# Reshaping a nanobody against an XRE family regulator

The target is a bacterial transcriptional regulator of the XRE family. The site is mostly helical, with short loops, and mixes hydrophobic side chains with charged and polar ones.

Target sequence: MPELPKHTVSSGNVFADMGLPDAEELLAKADLAIQISCIIEERELTQAEAAELLRIDQPKVSALVRGRLEGFSIERLTRFLNALGQDVEIVVRPKPRSERHGRTRVISRRRSAPAARAS

Starting nanobody (VHH): EVQLLESGGGEVQPGGSLRLSCAASGFIFGLHWMSWYRQAPGKQREWVSTIRQTGKTNYAESVKGRFTISRDNAKNTLYLQMSSLRAEDTAVYYCAKIDYDLPNPIPTEDDVDYWGQGTLVTVKP

Co-folded model of the target and the binder:
């Protein structure tokens, strides 16, 4: 019986859990899409207004915010962030010695919304 | 496939506290609004709280000041911290994944994409 992974905790990658190729790339796309979605909402843009700013049609905006990322490259997602007024910095660091190969991650520590703020 | 698995329900005295958890899988958790709903015996399911992908929260008037919704996107987990519990809070609590595009912060059942199985909270008399 194929067992689906129960959780995609931070080390977990929903795309790897589903057996998809290029799971690290897809996770990076997802992280970029989350930032784009947050900015669109924070600026109170309609999908039509977002489409105009990003120079794509509304169905593409809808696909992006719903996580249908097959039609988007990492390059294109970074250009969307630039269009929304964000600088995108790419930082390359050596892999930890304990890892057999390097990994690609998107990090947005400048964002201040930590998930768990239990009082 | 999308799964939402609630836990943390149980029996508690009036004035007590419980923390509900909802483990999510099968979708990009951080992109979606997430909600808690509840259903008391013999009543319609009602909205409790929503948290957006931005972290912005909204609450039903009946639970404001007593319940806190939160999310941990690194763990793909939604939480509901309940305090000052009352008998009227007795219900099955459901985790819900919301279809994005809503301008209204109080989604209806038609706006829910996926439901969890629910976890029972009982506040003893």
């Amino acid at each position: 019986m194929p067992e689906l992974p129960k959780h995609t905790v931070s080390s977990g990658n929903v795309f790897a859990d589903m057996g998809l190729p290029d799971a690290e790339e897809l996770l990076a796309k997802a992280d970029l899409a989350i930032q784009i979605s947050c900015i669109i909402e924070e600026r109170e843009l309609t999908q039509a207004e977002a489409a105009e700013l990003l120079r794509i049609d509304q169905p593409k905006v809808s696909a992006l915010v719903r996580g249908r990322l097959e039609g988007f490259s990492i390059e294109r997602l970074t250009r969307f962030l630039n269009a929304l007024g964000q600088d995108v910095e790419i930082v390359v660091r050596p892999k930890p010695r304990s890892e057999r190969h390097g990994r690609t991650r998107v990090i947005s520590r400048r964002r201040s919304a930590p998930a768990a703020r239990a009082s | 496939e999308v799964q939402l698995l609630e836990s943390g329900g149980g029996e508690v005295q009036p004035g007590g506290s419980l923390r509900l958890s909802c483990a999510a899988s099968g979708f990009i958790f951080g992109l979606h609004w997430m909600s808690w709903y509840r259903q008391a015996p013999g009543k319609q399911r009602e909205w409790v709280s929503t948290i957006r992908q931005t972290g912005k929260t909204n609450y039903a008037e009946s639970v404001k000041g007593r319940f806190t919704i939160s999310r941990d996107n690194a763990k793909n987990t939604l939480y509901l911290q309940m305090s000052s519990l009352r008998a009227e809070d007795t219900a099955v609590y459901y985790c819900a994944k919301i279809d994005y595009d809503l301008p209204n912060p109080i989604p209806t059942e038609d706006d829910v994409d996926y439901w969890g199985q629910g976890t029972l909270v009982t506040v003893k008399p």

All structures and binding effects here are computed, and none is measured. Numbering runs sequentially along each chain, with no antibody scheme, and residues belong to the binder unless marked as the target's. Each mutant is built on and compared with the incumbent, the best design so far.

## CDR1 and its neighboring loops on the helical face

Phe27→Trp with Tyr100→Pro is predicted to be strongly unfavorable. Phe27 only grazes target Val14, while Tyr100 rests on target Val65 and hydrogen-bonds through its backbone to target Arg66. Proline might distort that backbone, but the mutant cannot be placed reliably, so neither swap can be singled out.

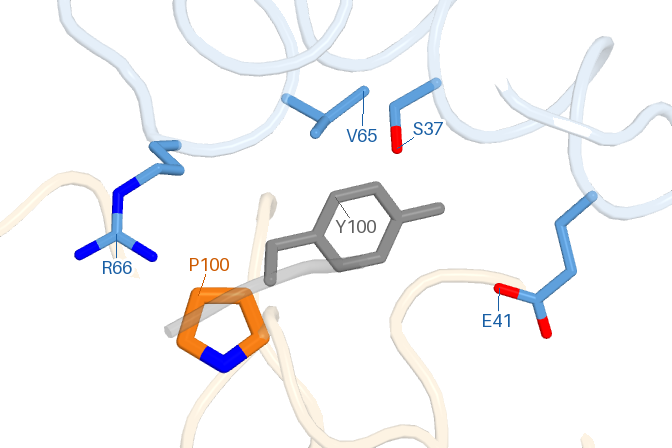
Tyr100→Pro near target Val65 and Arg66, with the old side chain gray, the new one orange and target residues blue. Throughout, dashed lines are the polar contacts of just the one model drawn; a bond that most other predictions lack is treated as absent in the text.

Ile28→Val with Thr54→His is predicted to weaken binding greatly. Ile28 nestles among target Phe15, Ala30, Ile34 and Gly67, and Thr54 lies against target Cys38 and Glu41. Valine may underfill the hydrophobic patch, or histidine may crowd the helix, but there is no dependable structure to check.

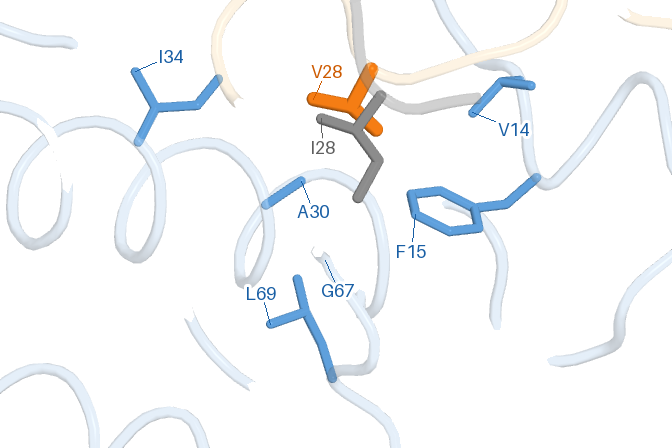
Ile28→Val among target Phe15, Ala30, Ile34 and Gly67.

For Gly26→Tyr, Leu31→Trp and Asp99→Trp, the computed verdict is a large setback. The mutant has no convincing placement. It puts a bulky ring where Leu31 fits against target Ile34, Val65 and Arg66, and removes the charge that pairs Asp99 with that arginine. Either could be costly.

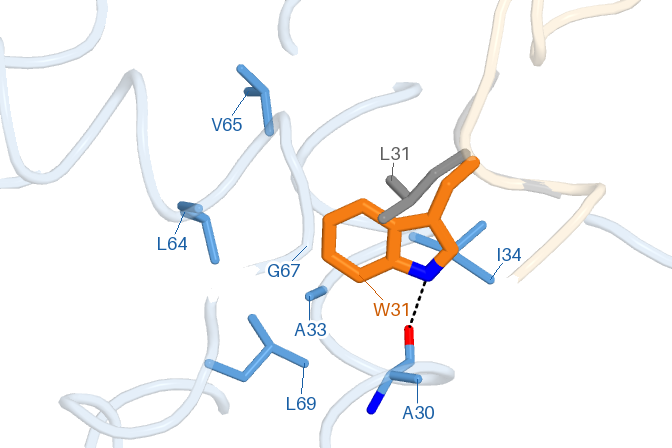
Leu31→Trp near target Ala33, Ile34 and Val65.

## CDR2 at target Glu41, and the flanking contacts

Gln53→Leu, Thr54→Asn and Tyr100→Asn have essentially no predicted effect, so the starting design stays. Leu53 trades hydrogen bonding with target Ser37 for nonpolar contact and a backbone hydrogen bond to target Glu41, while Asn54 bonds to the backbone of target Cys38. Asn100 hardly reaches target Val65. The binder shifts and Arg52 loses its salt bridge to target Glu41, so gains and losses may cancel.

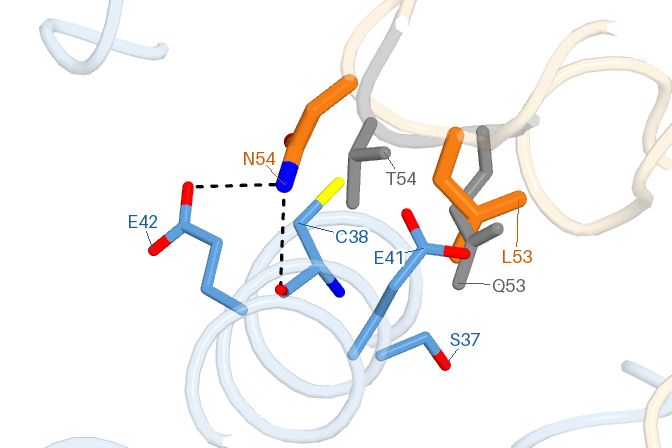
Gln53→Leu and Thr54→Asn beside target Ser37, Cys38 and Glu41.

Gly26→Tyr with His32→Phe is predicted to strengthen binding, and this becomes the incumbent. Where glycine only brushes target Val14, tyrosine lies against target Met18, and Phe32 keeps histidine's contact with target Arg66. The binder shifts, costing Asp101 its hydrogen bond to target Gln47. Aromatic rings pair well with methionine, which plausibly contributes, though the swaps are not separated.

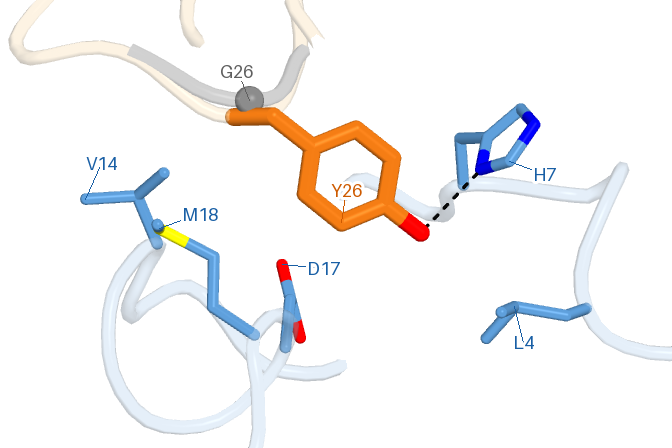
Gly26→Tyr near target Val14, Asp17 and Met18.

Gln53→Arg with Asp101→Leu comes out as a modelled improvement, and both carry forward. Arg53 gives up glutamine's hydrogen bond to target Ser37 but lies along target Ser37 and Cys38, taking over from Arg52 the salt bridge to target Glu41. Leu101 loses aspartate's salt bridge to target Arg66 and finds no steady partner. These exchanges don't clearly explain the gain.

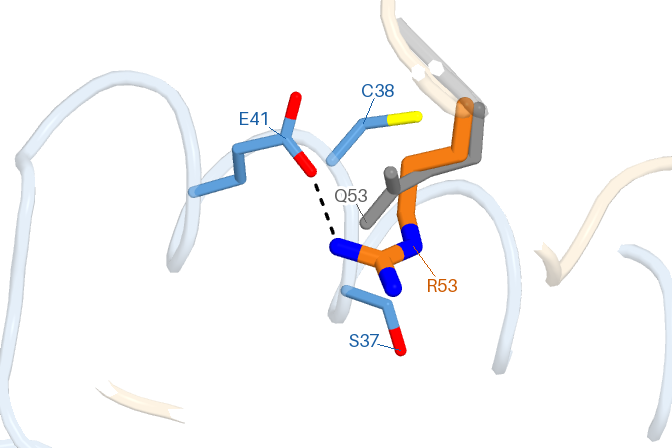
Gln53→Arg beside target Ser37, Cys38 and Glu41.

Arg53→Tyr with Leu102→Ile is computed to be highly unfavorable. Tyrosine cannot replace the salt bridge to target Glu41, and isoleucine changes the shape of the side chain touching target Gln47. The lost charge is a suspect, but no trustworthy complex emerges to confirm it.

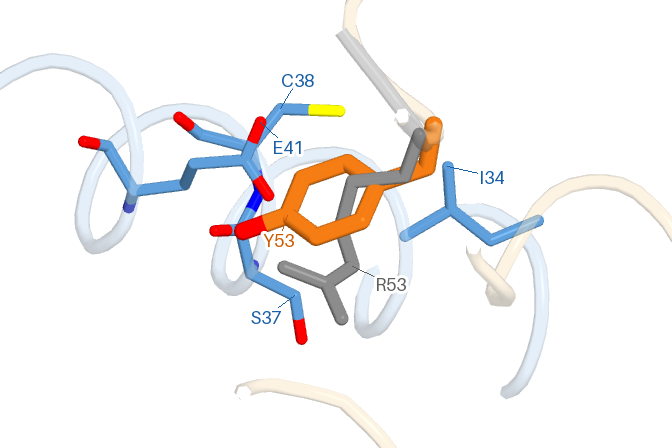
Arg53→Tyr laid onto the earlier design's pose, near target Ser37, Cys38 and Glu41.

Arg53→Phe, Thr54→Ser and Pro105→Asp are predicted to weaken binding sharply, and the binder's position becomes uncertain. Arg53's salt bridge is again removed, and serine trims a threonine that touches target Cys38, Glu41 and Glu42. Pro105 has no steady contact to lose. Since uncharged leucine is tolerated at 53 in an earlier mutant, ring bulk may matter as well as charge.

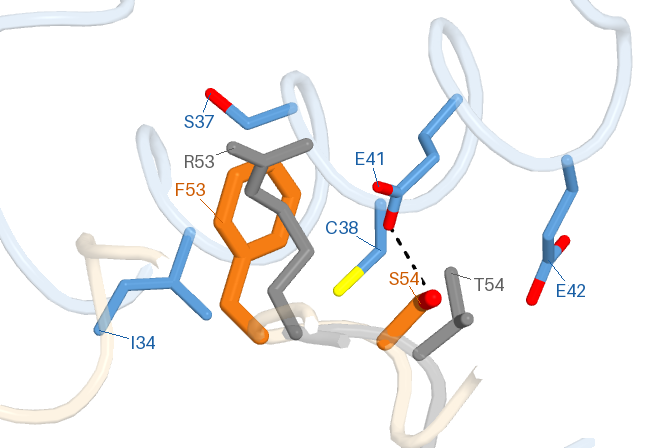
Arg53→Phe and Thr54→Ser near target Cys38, Glu41 and Glu42.

## CDR3 around target Gln47

For Tyr100→His, Leu102→Pro and Pro103→Gly, the prediction is an improvement, making this the incumbent. His100 lets go of target Val65. Whereas Leu102 meets only target Gln47, Pro102 fits against target Ile40, Thr46, Gln47 and Val65, with a backbone-to-backbone hydrogen bond to that glutamine. Gly103 skims target Leu45 and Thr46, and Leu101 now reaches target Gln47 and Arg66. A rigid proline followed by a flexible glycine probably lets the loop seat differently.

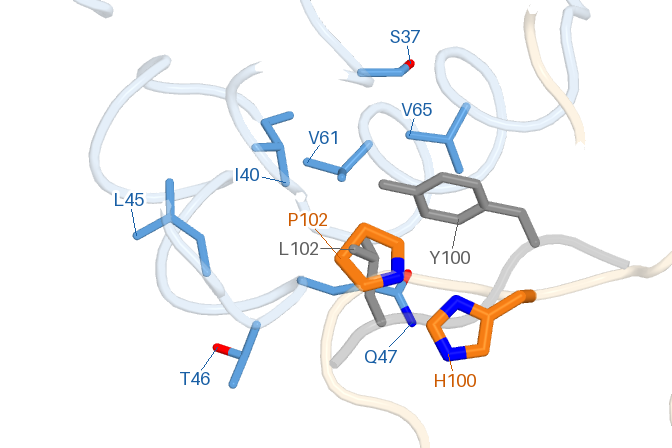
Leu102→Pro and Tyr100→His near target Ile40, Thr46, Gln47 and Val65.

Phe32→Thr, Gly55→Asp and Leu101→His are very unfavorable in the prediction. Thr32 loses the ring's contact with target Arg66, and Asp55, like glycine, has no steady partner. His101 gains hydrogen bonds to target Gln47 and Arg66, but Pro102 loses its backbone bond and its contact with target Thr46. The new polar contacts apparently fail to cover those losses.

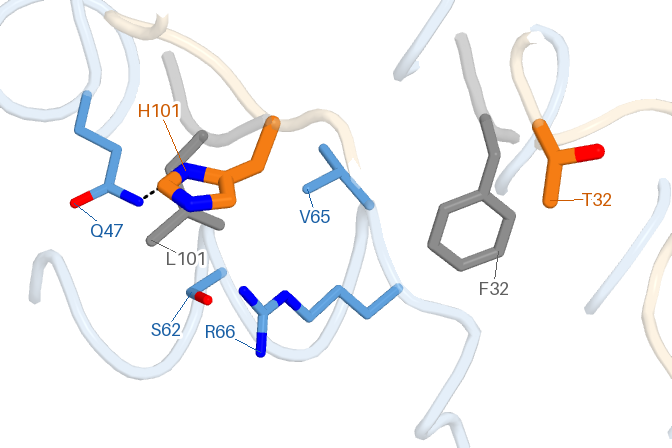
Leu101→His and Phe32→Thr near target Gln47 and Arg66.

## CDR1, CDR2 and the rim of the site

Tyr26→Asp with Arg53→Lys is predicted to leave binding about unchanged, so the incumbent stays. In a shifted complex, Asp26 still touches target Met18 but not target Asp17, which tyrosine reaches. Lys53 keeps the salt bridge to target Glu41 and hydrogen-bonds to target Ser37, suggesting that either long, positive side chain suits this spot.

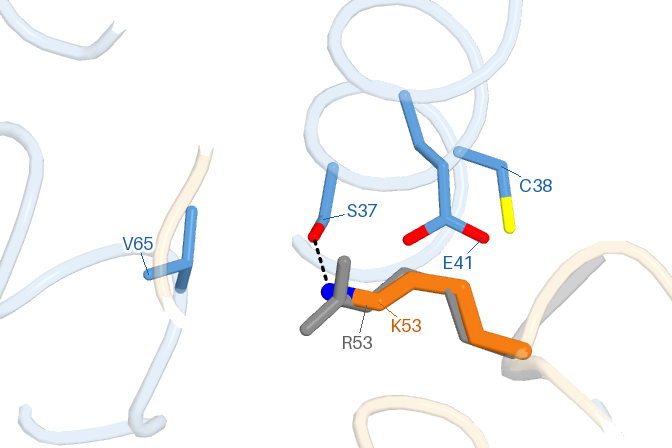
Arg53→Lys beside target Ser37, Cys38 and Glu41.

Gly30→Ile, Leu31→Asp and Arg52→Lys amount to a major predicted setback. In the incumbent, Gly30 grazes target Ile34, Leu31 leans on it, and Arg52 lies against target Glu41. Placing a carboxylate against isoleucine is a likely penalty, although the mutant yields no reliable arrangement to inspect.

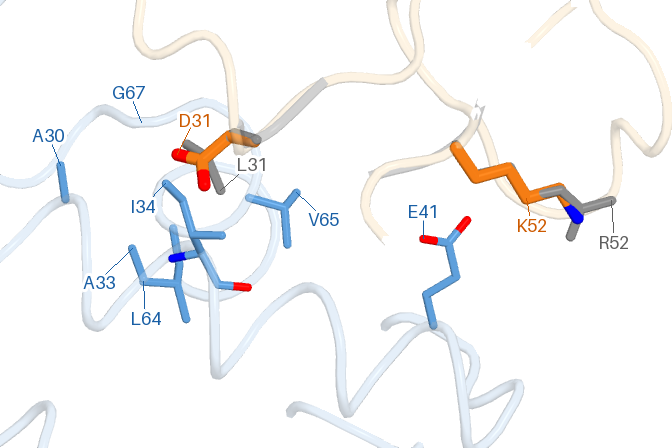
Leu31→Asp and Arg52→Lys laid onto the earlier design's pose, near target Ile34 and Glu41.

Gly30→Pro, Thr54→Ser and Asp99→Glu show little computed effect and are not kept. Pro30 makes fuller contact with target Ile34, Ser54 trades threonine's packing for hydrogen bonds to target Glu41, and Glu99 preserves the salt bridge to target Arg66. Serine's tolerance here hints that it is not the main problem in the earlier Phe53 mutant.

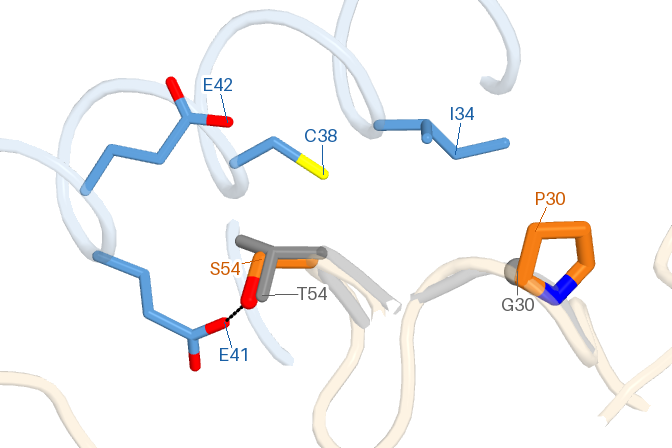
Thr54→Ser and Gly30→Pro near target Ile34, Cys38 and Glu41.

Gly30→Arg with Thr54→Gln is predicted to weaken binding. Arg30 gains a salt bridge to target Asp31 and contact with target Ile34, and Gln54 bonds to the backbone of target Cys38. However, neither binder position 53 nor 54 still nestles against target Glu41, which may outweigh the additions.

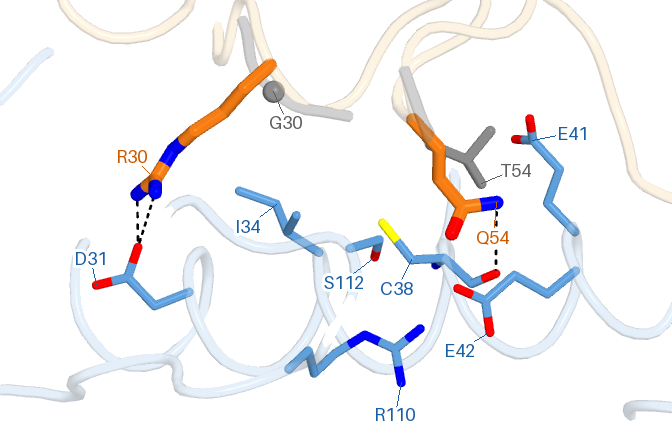
Thr54→Gln and Gly30→Arg near target Asp31, Ile34, Cys38 and Glu41.

For Tyr26→Gly, Lys56→Arg and Leu101→Pro, the modelled result is a setback. Gly26 gives up the ring's fit against target Asp17 and Met18, Pro101 scarcely reaches target Gln47 and Arg66, and position 56 has no steady contact either way. The binder shifts and Pro102 again loses its backbone bond, so both CDR1 and CDR3 may contribute.

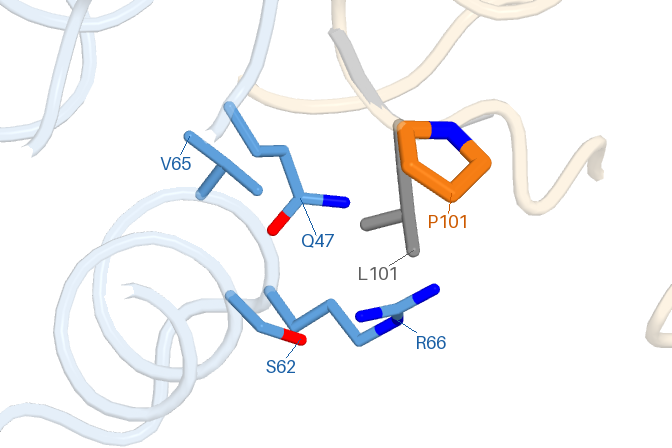
Leu101→Pro near target Gln47, Val65 and Arg66.

Gly30→Met with Gly55→Tyr has no appreciable predicted effect, and the incumbent stands. The glycines touch little, whereas Met30 reaches target Ala30, Asp31, Ile34 and Arg111, and Tyr55 hydrogen-bonds to the target backbone from Arg110 to Ala113. Meanwhile, Ile28 loses target Ile34. The target's tail may be too flexible for contacts there to add much.

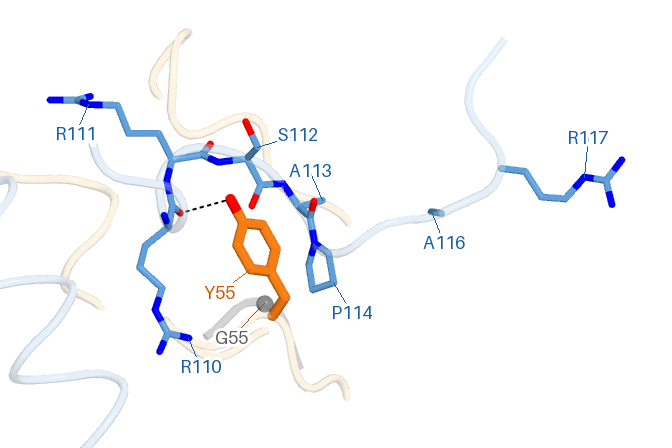
Gly55→Tyr beside target Arg110 through Pro114.

Tyr26→Gly with Arg52→Gly is expected to weaken binding. Tyrosine's fit against target Asp17 and Met18 is largely lost, and position 52 now only brushes target Glu41. Both swaps strip away packing, so either could account for the decline.

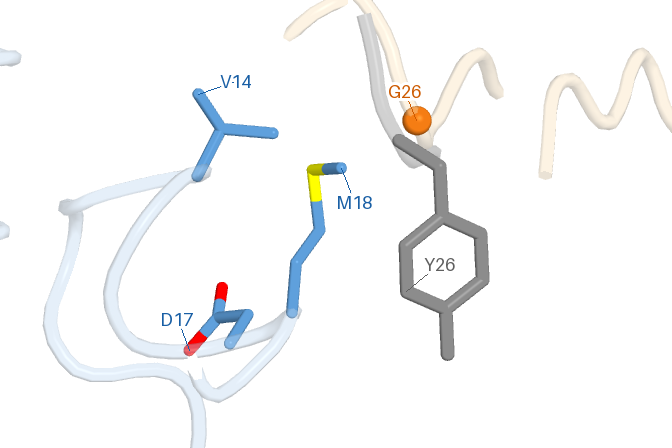
Tyr26→Gly near target Val14, Asp17 and Met18.

## The whole interface

The best design carries Gly26→Tyr, His32→Phe, Gln53→Arg, Tyr100→His, Asp101→Leu, Leu102→Pro and Pro103→Gly. It is predicted to bind far better than the start, and its interface is modelled with confidence.

Final sequence: EVQLLESGGGEVQPGGSLRLSCAASYFIFGLFWMSWYRQAPGKQREWVSTIRRTGKTNYAESVKGRFTISRDNAKNTLYLQMSSLRAEDTAVYYCAKIDHLPGNPIPTEDDVDYWGQGTLVTVKP

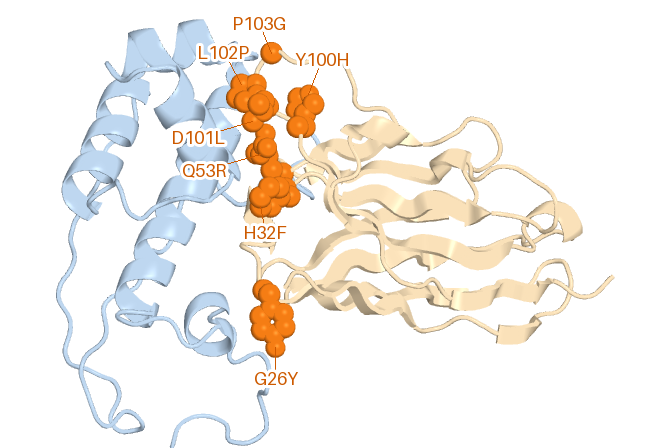
The final complex, with the target pale blue, the binder pale orange and side chains that differ from the start as orange spheres.

Because every mutant combines swaps, preferences at single positions are inferences. In CDR1, the predictions favor aliphatic Ile28 and Leu31 around target Ile34, a ring at 32 against target Arg66, and a side chain at 26 that reaches target Met18. Around target Glu41, they favor Arg or Lys at 53, supported by Trp33, Arg52 and a small polar residue at 54. In CDR3, they favor an acid at 99 for target Arg66, and Leu101, Pro102 and Gly103 to lay the backbone against target Gln47.

They disfavor mutants with rings at 53, larger residues such as His or Gln at 54, charge or great bulk at 31, or smaller side chains at 28 and 32. The same goes for returning to glycine at 26 or disturbing Pro102's backbone bond. Extra contacts from 30 and 55 bring no predicted gain in the combinations tried.